# Reading a minibinder's interface with dephospho-CoA kinase

Target, dephospho-CoA kinase from Tepidibacillus: MLIGLTGGIGSGKSTVSKLFAKYGIPVIDVDQIAREIVKPGEEAWQMIIDHFGSEILLPDQTIDRKKLGKIIFNDSQKREILNEITHPIIFASLVKRAKELQTKYDHVIVDIPLLFESKRERLFDLIVVVYVDPKIQLSRLMERDRITKEEALSKIRAQLDLNLKKEMADIVIDNSLGISNTELQVVECIKKWYGKLD

Starting design, an 83-residue minibinder: MKISLEELLGEMKEQAKKEGLNDEDLEVVVEDFVEAYEAWLIVKDPDETEDDFSLFFKEYVPPGTKNPFGYFVEKIREKVRRR

Here is the predicted structure of the unmutated complex.
Amino acid sequence: MLIGLTGGIGSGKSTVSKLFAKYGIPVIDVDQIAREIVKPGEEAWQMIIDHFGSEILLPDQTIDRKKLGKIIFNDSQKREILNEITHPIIFASLVKRAKELQTKYDHVIVDIPLLFESKRERLFDLIVVVYVDPKIQLSRLMERDRITKEEALSKIRAQLDLNLKKEMADIVIDNSLGISNTELQVVECIKKWYGKLD
Amino acid sequence: MKISLEELLGEMKEQAKKEGLNDEDLEVVVEDFVEAYEAWLIVKDPDETEDDFSLFFKEYVPPGTKNPFGYFVEKIREKVRRR
């Protein structure tokens, strides 16, 4: 299966990702794919030049990232065009890497930031949400940022979607009760995926 | 300290609320934020060891900008008006 992993502010998603990796579940890095597809001679590189012109190239034929960055910062239509070029290629590469990993591993995790906000649910066979009790979320945020309860509540309210993300999830990993409890949930999750023997 | 993408989006939405954007306008804020992040993955410095999207709002604002979120919200307001 191709499995999406996400969470919210203070949920501890990185802890859960490391636990899955500890038990041998490979993780695909979308950021690495994005960097690779725009190297000189790649399909996305050529399509970017065709739209934005060769003036966005450095002498070594790599993209002038500062020049292109300024364009997409200042022009939302140009951002959309860049994403229309790159997204089909990124996701085709993601699928290809998942298939290659699945010659050795039945299940592959992808950590895509803003999974629900980007409306990427349909990319995955399963979605795992890392959940944390609201009281624990609040205290973790207050300690991490050295802010008052009221300030931390304001940040949490600005997100207001962790319960909605939990409702949209196929699997919830509860990271409220310490790493040993979280690890047990990860192990049980993997056992279900591989059909464990008693 | 590194800010998560979810936190950064939350701060952008709070700035937009302070500037009078309604709930429908906030959907445009979310859409534009996601589009900006996805485009930034292409243009970010590949040698950067710290993956911090907040740098996007700091690097490309006019020099001397004290509120990068306020600057970016004003650009989003222009997009909202075109709808």

The site is mostly helical. Binder helix 1 lies against the target loops carrying Ile9, Pro113 and Leu114. Helix 2 runs past target Arg79, Asn83, His87 and Arg120, while helices 3 and 4 meet target Phe73.

All structures and binding changes here come from computation, and none is confirmed by measurement. Each step mutates the working design, the best binder so far, and is judged against it.

## Around target Phe73 and Arg79

Problem 1. Is the Met1Gln, Lys75Glu variant predicted to bind more strongly than the working design, or more weakly?

Solution. Neither; it binds equivalently in the model. Gln1 has no stable contact, while Glu75 meets target Ser76 and forms a salt bridge with Arg79. Binder Tyr71 leaves target Phe73, however, and binder Lys79 approaches the like-charged target Arg79, perhaps cancelling the gain. The working design stands.

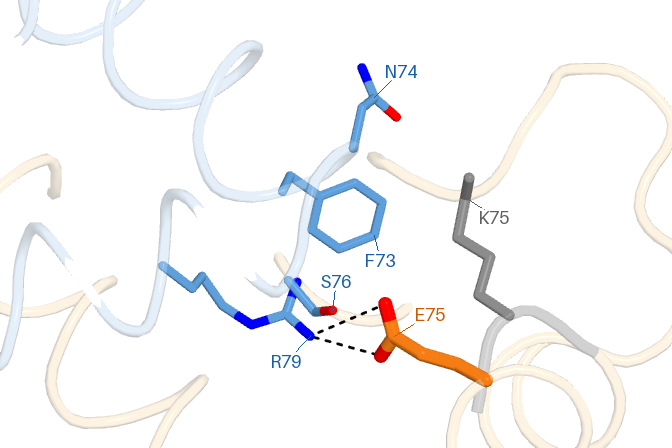
Lys75Glu, with the old side chain in gray, the new in orange, and target Phe73, Asn74, Ser76 and Arg79 in blue. Only one of the repeated predictions is pictured each time, with dashes for its possible hydrogen bonds; a bond that most other predictions lack is treated as absent in the text.

Problem 2. Are Tyr60Phe and Val61Pro expected to harm or help the complex?

Solution. Harm it, greatly, so both are dropped. Phe60 touches target Phe73 and Arg79 but loses Gly69 and Lys70, and Pro61 gives up valine's contact with Phe73. The whole binder shifts, shedding several helix 1 contacts. Proline may distort the loop, though this pair cannot establish that.

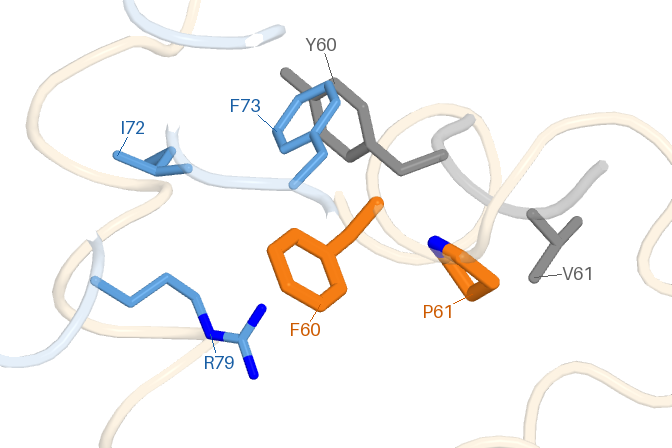
Tyr60Phe and Val61Pro near target Ile72, Phe73 and Arg79, with the old binder laid onto the new pose.

Problem 3. Pick the word for predicted binding with Ala36Leu and Phe72Tyr: stronger or weaker?

Solution. Stronger, and this becomes the working design. In helix 2, Ala36 only grazes target Arg79, whereas leucine reaches Ile72, Phe73 and Arg79. Tyr72 makes less contact than the phenylalanine it replaces. Filling a hydrophobic patch is the likely benefit, although neither mutation is tested alone.

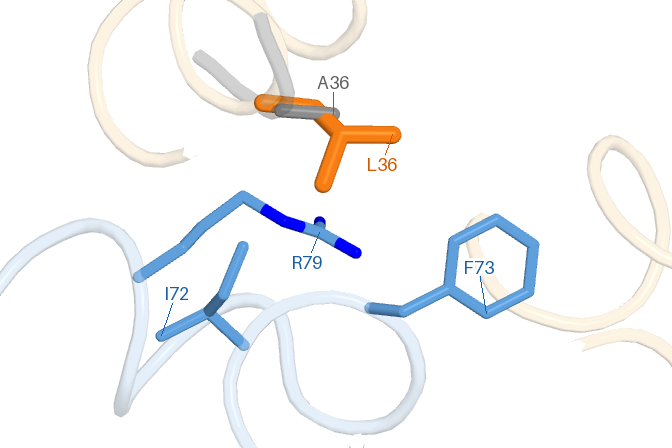
Ala36Leu beside target Ile72, Phe73 and Arg79.

Problem 4. What happens to modelled binding with Glu35Ala and Phe57Pro?

Solution. It probably deteriorates, and the pair is discarded. Ala35 keeps the backbone hydrogen bond to target Asn83 and removes an acid near Glu80, which looks harmless. Pro57 loses the ring that rests on target Phe73 and may also disrupt helix 3, making it the likelier cause.

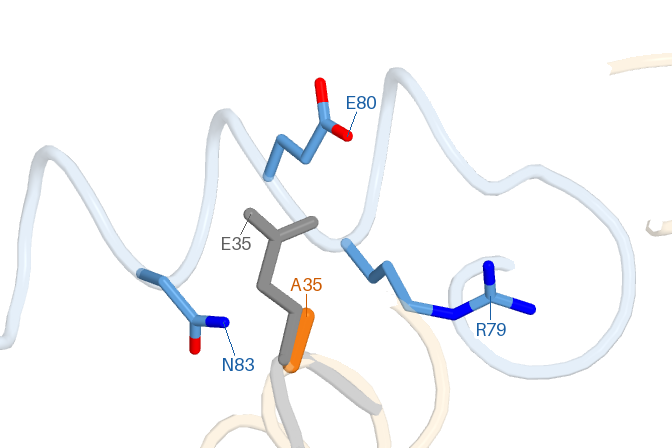
Glu35Ala near target Arg79, Glu80 and Asn83.

## Helices 1 to 3 and their charged neighbours

Problem 5. Do Val34Glu, Glu50Met and Phe56Thr give a stronger or a weaker predicted binder?

Solution. A far weaker one, so none is kept. Glu34 trades packing against target Glu117 and Ser118 for a salt bridge with Arg120. Met50 loses target Lys13 and Pro113, and Thr56 loses Gly69, Ile72 and Phe73. One new ion pair apparently cannot repay so much lost contact.

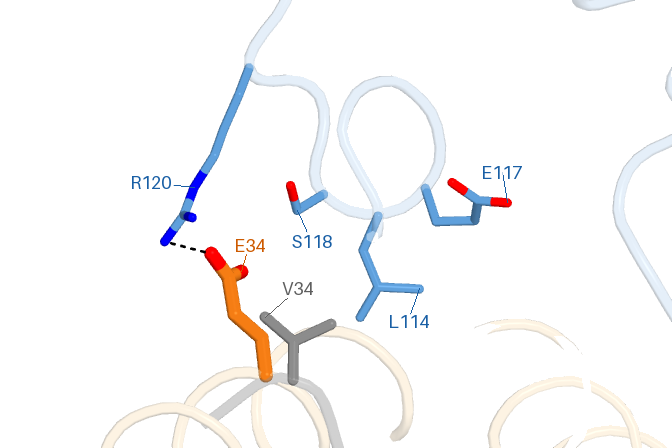
Val34Glu among target Leu114, Glu117, Ser118 and Arg120.

Problem 6. Are Glu11Asp and Asp32Ser harmful or helpful in the model?

Solution. Neither; they are roughly neutral and are not carried forward. Asp11 turns a glancing contact with target Lys155 into a salt bridge, while Ser32 gives up the bridge to target Arg79. The two may offset each other, or both may matter little.

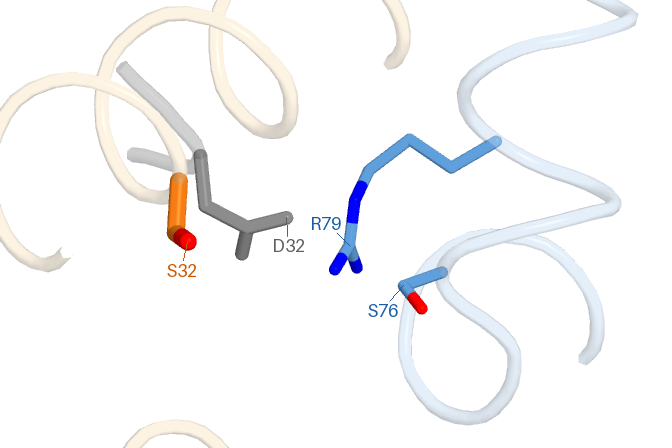
Asp32Ser near target Ser76 and Arg79.

Problem 7. Is computed binding stronger or weaker with Asp32Leu and Lys44Arg?

Solution. Weaker, so the working design stays. Leu32 loses the salt bridge to target Arg79. Arg44 replaces lysine's bridge to target Asp31 with backbone hydrogen bonds and remains near the positive Arg35. Binder Leu36, Glu50 and Phe56 also lose contacts, so the cost may be spread widely.

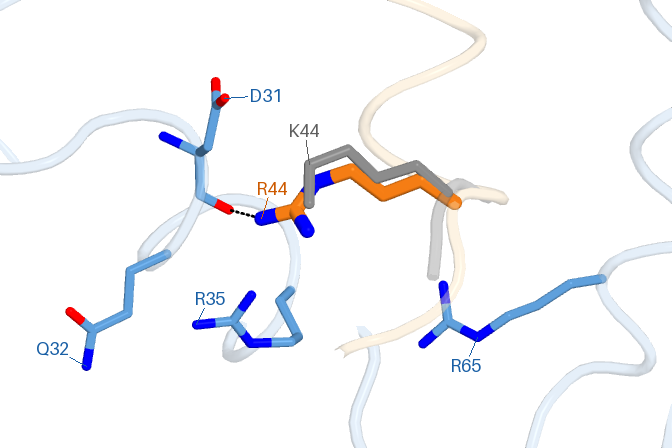
Lys44Arg among target Asp31, Gln32, Arg35 and Arg65.

Problem 8. How is binding expected to respond to Glu6Leu, Glu35Asp and Val61Ile?

Solution. It probably improves, and all three enter the working design. Leu6 keeps target Gly8 and adds Ile9, a natural partner for a nonpolar side chain. Asp35 gains packing against target Arg79, though it still sits near Glu80, and Ile61 retains Phe73. Extra packing plausibly explains the gain, but the credit cannot be divided.

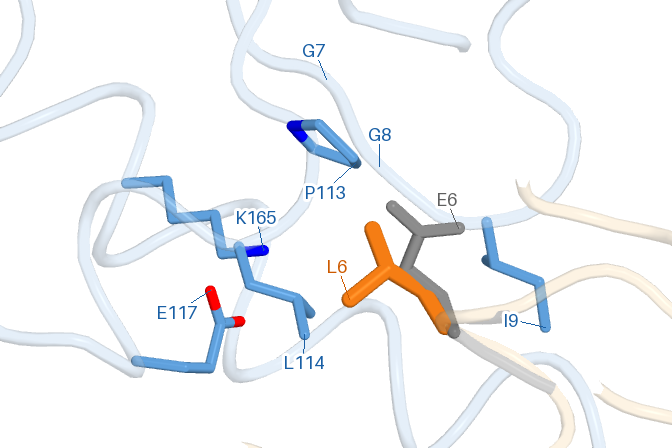
Glu6Leu beside target Gly8, Ile9, Pro113 and Leu114.

## Helix 2 and the loop that follows it

Problem 9. With Asp35Asn, Glu38Tyr and Lys44Arg, is the predicted binder stronger or weaker?

Solution. Weaker, and the variant is set aside. Tyr38 still touches target His87 and reaches the Pro113 backbone, but loses glutamate's hydrogen bond to His87 and salt bridge to Arg120. Asn35 leaves target Arg79, while Arg44 this time keeps the Asp31 bridge. Removing acids from beside target arginines may be the cost.

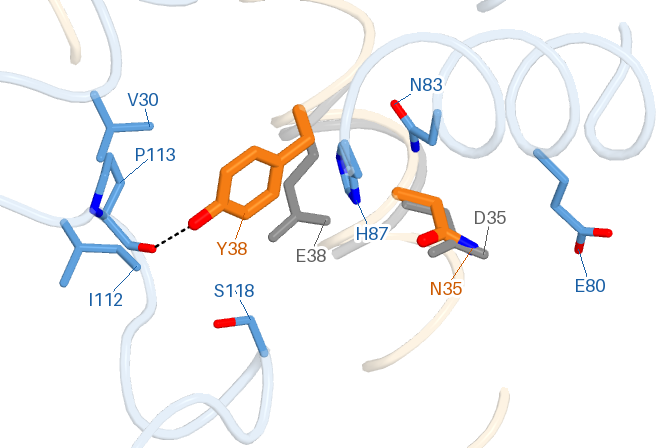
Glu38Tyr and Asp35Asn near target Glu80, Asn83, His87 and Pro113.

Problem 10. Should Pro46Glu and Tyr60Phe harm or help the modelled complex?

Solution. Neither; the effect is about neutral, and the working design is unchanged. Glu46 lies against target Arg35 as proline does, and Phe60 keeps Gly69, Lys70 and Phe73. The tyrosine hydroxyl seems dispensable, which points toward Val61Pro as the trouble in step 2.

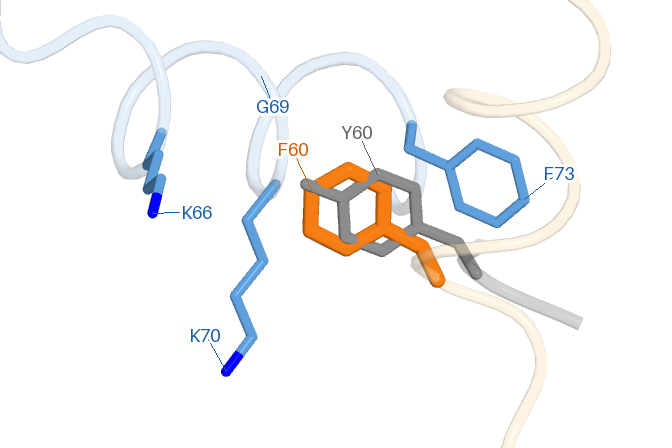
Tyr60Phe against target Lys66, Gly69, Lys70 and Phe73.

Problem 11. Stronger or weaker: which describes predicted binding with Asp25Phe and Pro46Glu?

Solution. Stronger, so both join the working design. Position 25 has no lasting target contact before or after, and Glu46 again simply rests on target Arg35. These contacts do not explain the gain. It may be indirect, since binder Phe33 regains target Leu114 and binder Tyr72 now engages target Phe73 and Arg79.

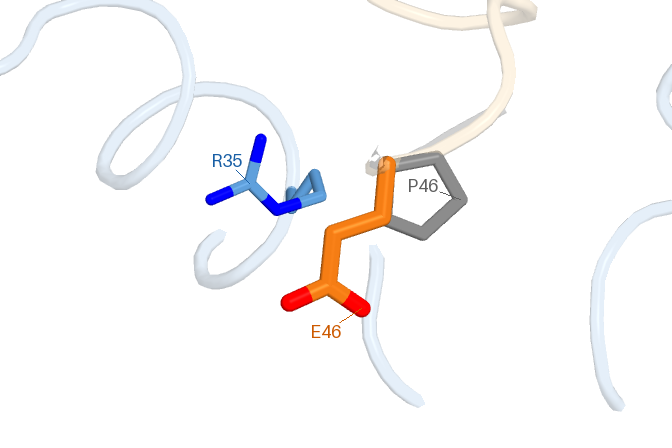
Pro46Glu beside target Arg35.

Problem 12. What do Glu38Asp and Ile42Leu do to computed binding?

Solution. It probably stays level, and neither is adopted. Asp38, though shorter, preserves the links to target His87 and Arg120. Leu42 loses target Val38 but keeps Ala34, Leu82 and Thr86, adding a backbone hydrogen bond to Arg65. Both positions seem to accept a similar side chain.

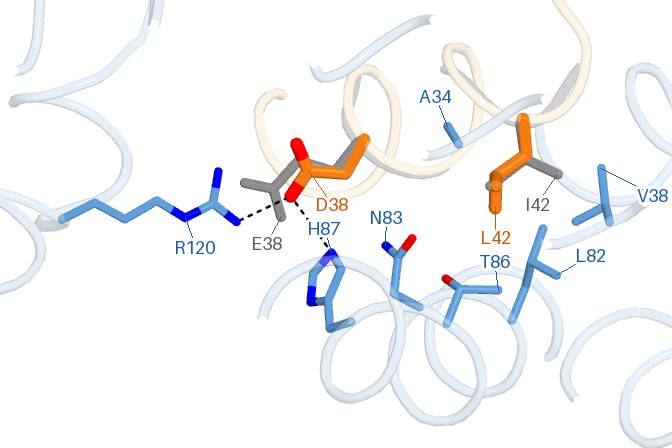
Ile42Leu and Glu38Asp among target Ala34, Val38, Leu82, Thr86, His87 and Arg120.

Problem 13. Is the Trp40Phe, Glu46Asp variant modelled as a stronger binder or a weaker one?

Solution. Neither; it is equivalent, so the working design remains. Either ring at position 40 only brushes the target. Asp46 adds a salt bridge and a backbone hydrogen bond to target Arg35, while binder Val43 and Lys44 lose some packing. An added ion pair evidently guarantees no net gain.

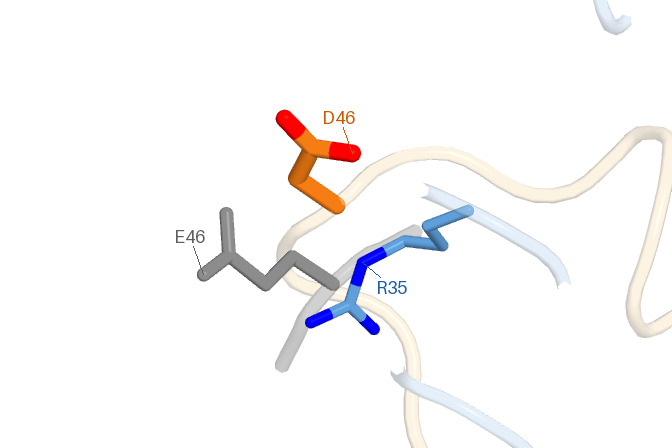
Glu46Asp beside target Arg35.

## Helix 1, His87 and the Phe73 patch

Problem 14. Are Glu7His, Glu11Asn and Glu38Gln predicted to be harmful or helpful?

Solution. Harmful, and they are dropped. His7 keeps target Ile9 and meets Lys155 but loses the Arg144 salt bridge, while Asn11 stays peripheral. Gln38 holds target His87 yet cannot form an ion pair with Arg120. Losing negative charge beside these basic residues is a plausible cause.

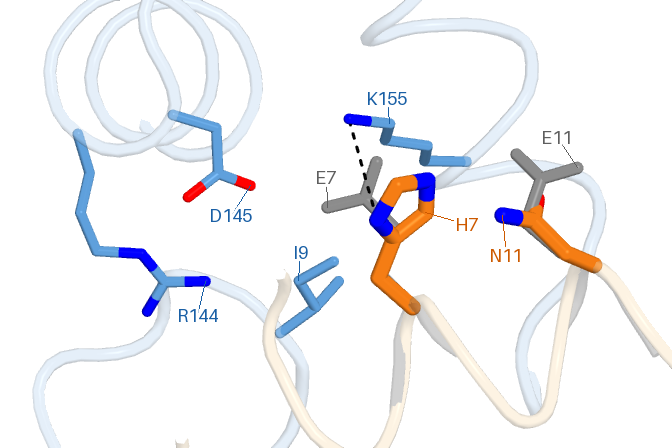
Glu7His and Glu11Asn near target Ile9, Arg144, Asp145 and Lys155.

Problem 15. Choose the word for expected binding with Glu7Asn and Tyr72His: stronger or weaker?

Solution. Neither; it is about equal, and the pair is not kept. Asn7 also keeps target Ile9 and exchanges Arg144 for Lys155. His72 retains target Phe73 without the hydrogen bond to Arg79. The Arg144 bridge thus looks expendable, shifting suspicion in step 14 toward Glu38Gln.

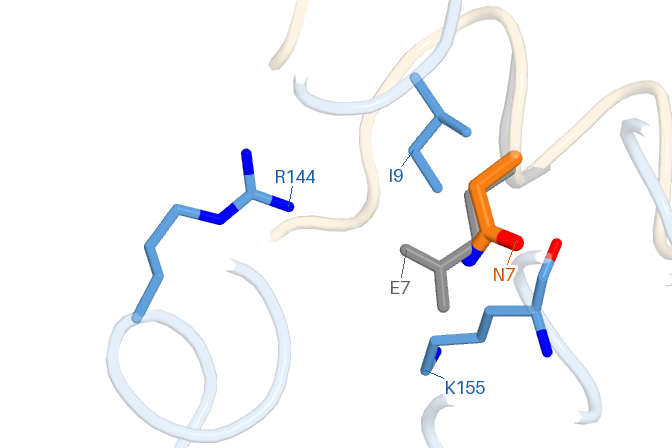
Glu7Asn near target Ile9, Arg144 and Lys155.

Problem 16. What happens to predicted binding when the binder carries Leu36Gln and Phe56Thr?

Solution. It probably deteriorates, so the working design holds. Gln36 keeps target Arg79 but loses Ile72 and Phe73. Thr56 touches only target Phe73, giving up Gly69 and Ile72. Both put polar groups on a hydrophobic patch, which likely leaves it poorly covered.

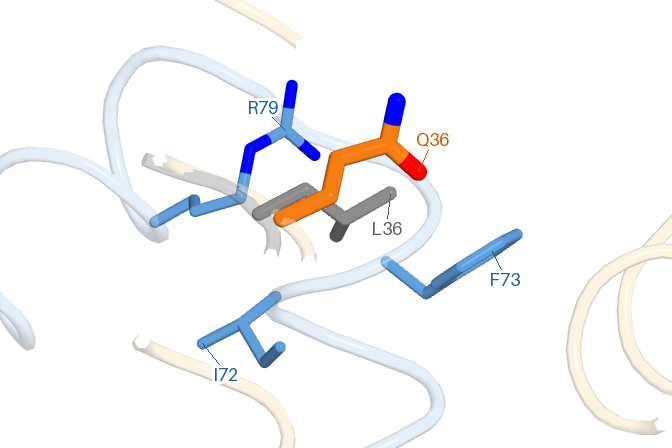
Leu36Gln beside target Ile72, Phe73 and Arg79.

## The whole interface

The best design comes from step 11 and carries Glu6Leu, Asp25Phe, Glu35Asp, Ala36Leu, Pro46Glu, Val61Ile and Phe72Tyr. It is predicted to bind far better than the start, with a confidently modelled interface.

Final design: MKISLLELLGEMKEQAKKEGLNDEFLEVVVEDFVDLYEAWLIVKDEDETEDDFSLFFKEYIPPGTKNPFGYYVEKIREKVRRR

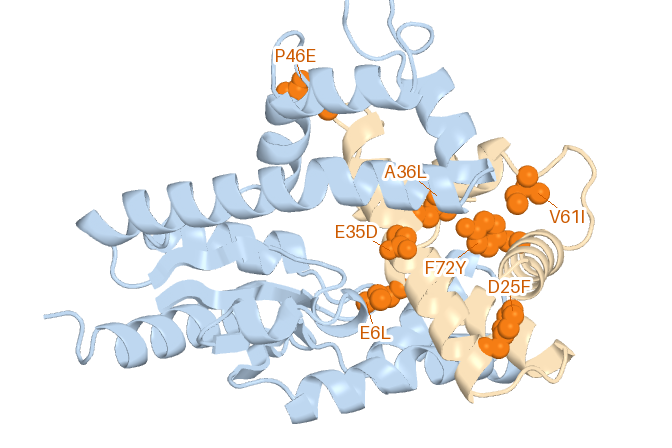
The final complex, with the target in pale blue, the binder in pale orange and side chains that differ from the start as orange spheres.

Because mutations come in groups, the lessons for single positions are inferences. The predictions favor covering the target's Ile72 and Phe73 patch with large nonpolar or aromatic side chains at binder positions 36, 56, 57, 60 and 61. They also favor leucine at binder position 6 against target Ile9, valine at 34 against Glu117 and Ser118, and isoleucine or leucine at 42 against Ala34, Leu82 and Thr86.

Among charged contacts, they most consistently favor an acid at binder position 38, facing target His87 and Arg120. Lysine at 44 is the safer partner for target Asp31, as both arginine variants fare worse. Salt bridges from binder positions 7, 11, 46 and 75 appear optional.

The predictions argue against proline at binder positions 57 and 61, polar replacements at 36 and 56, and giving up established packing to gain a salt bridge.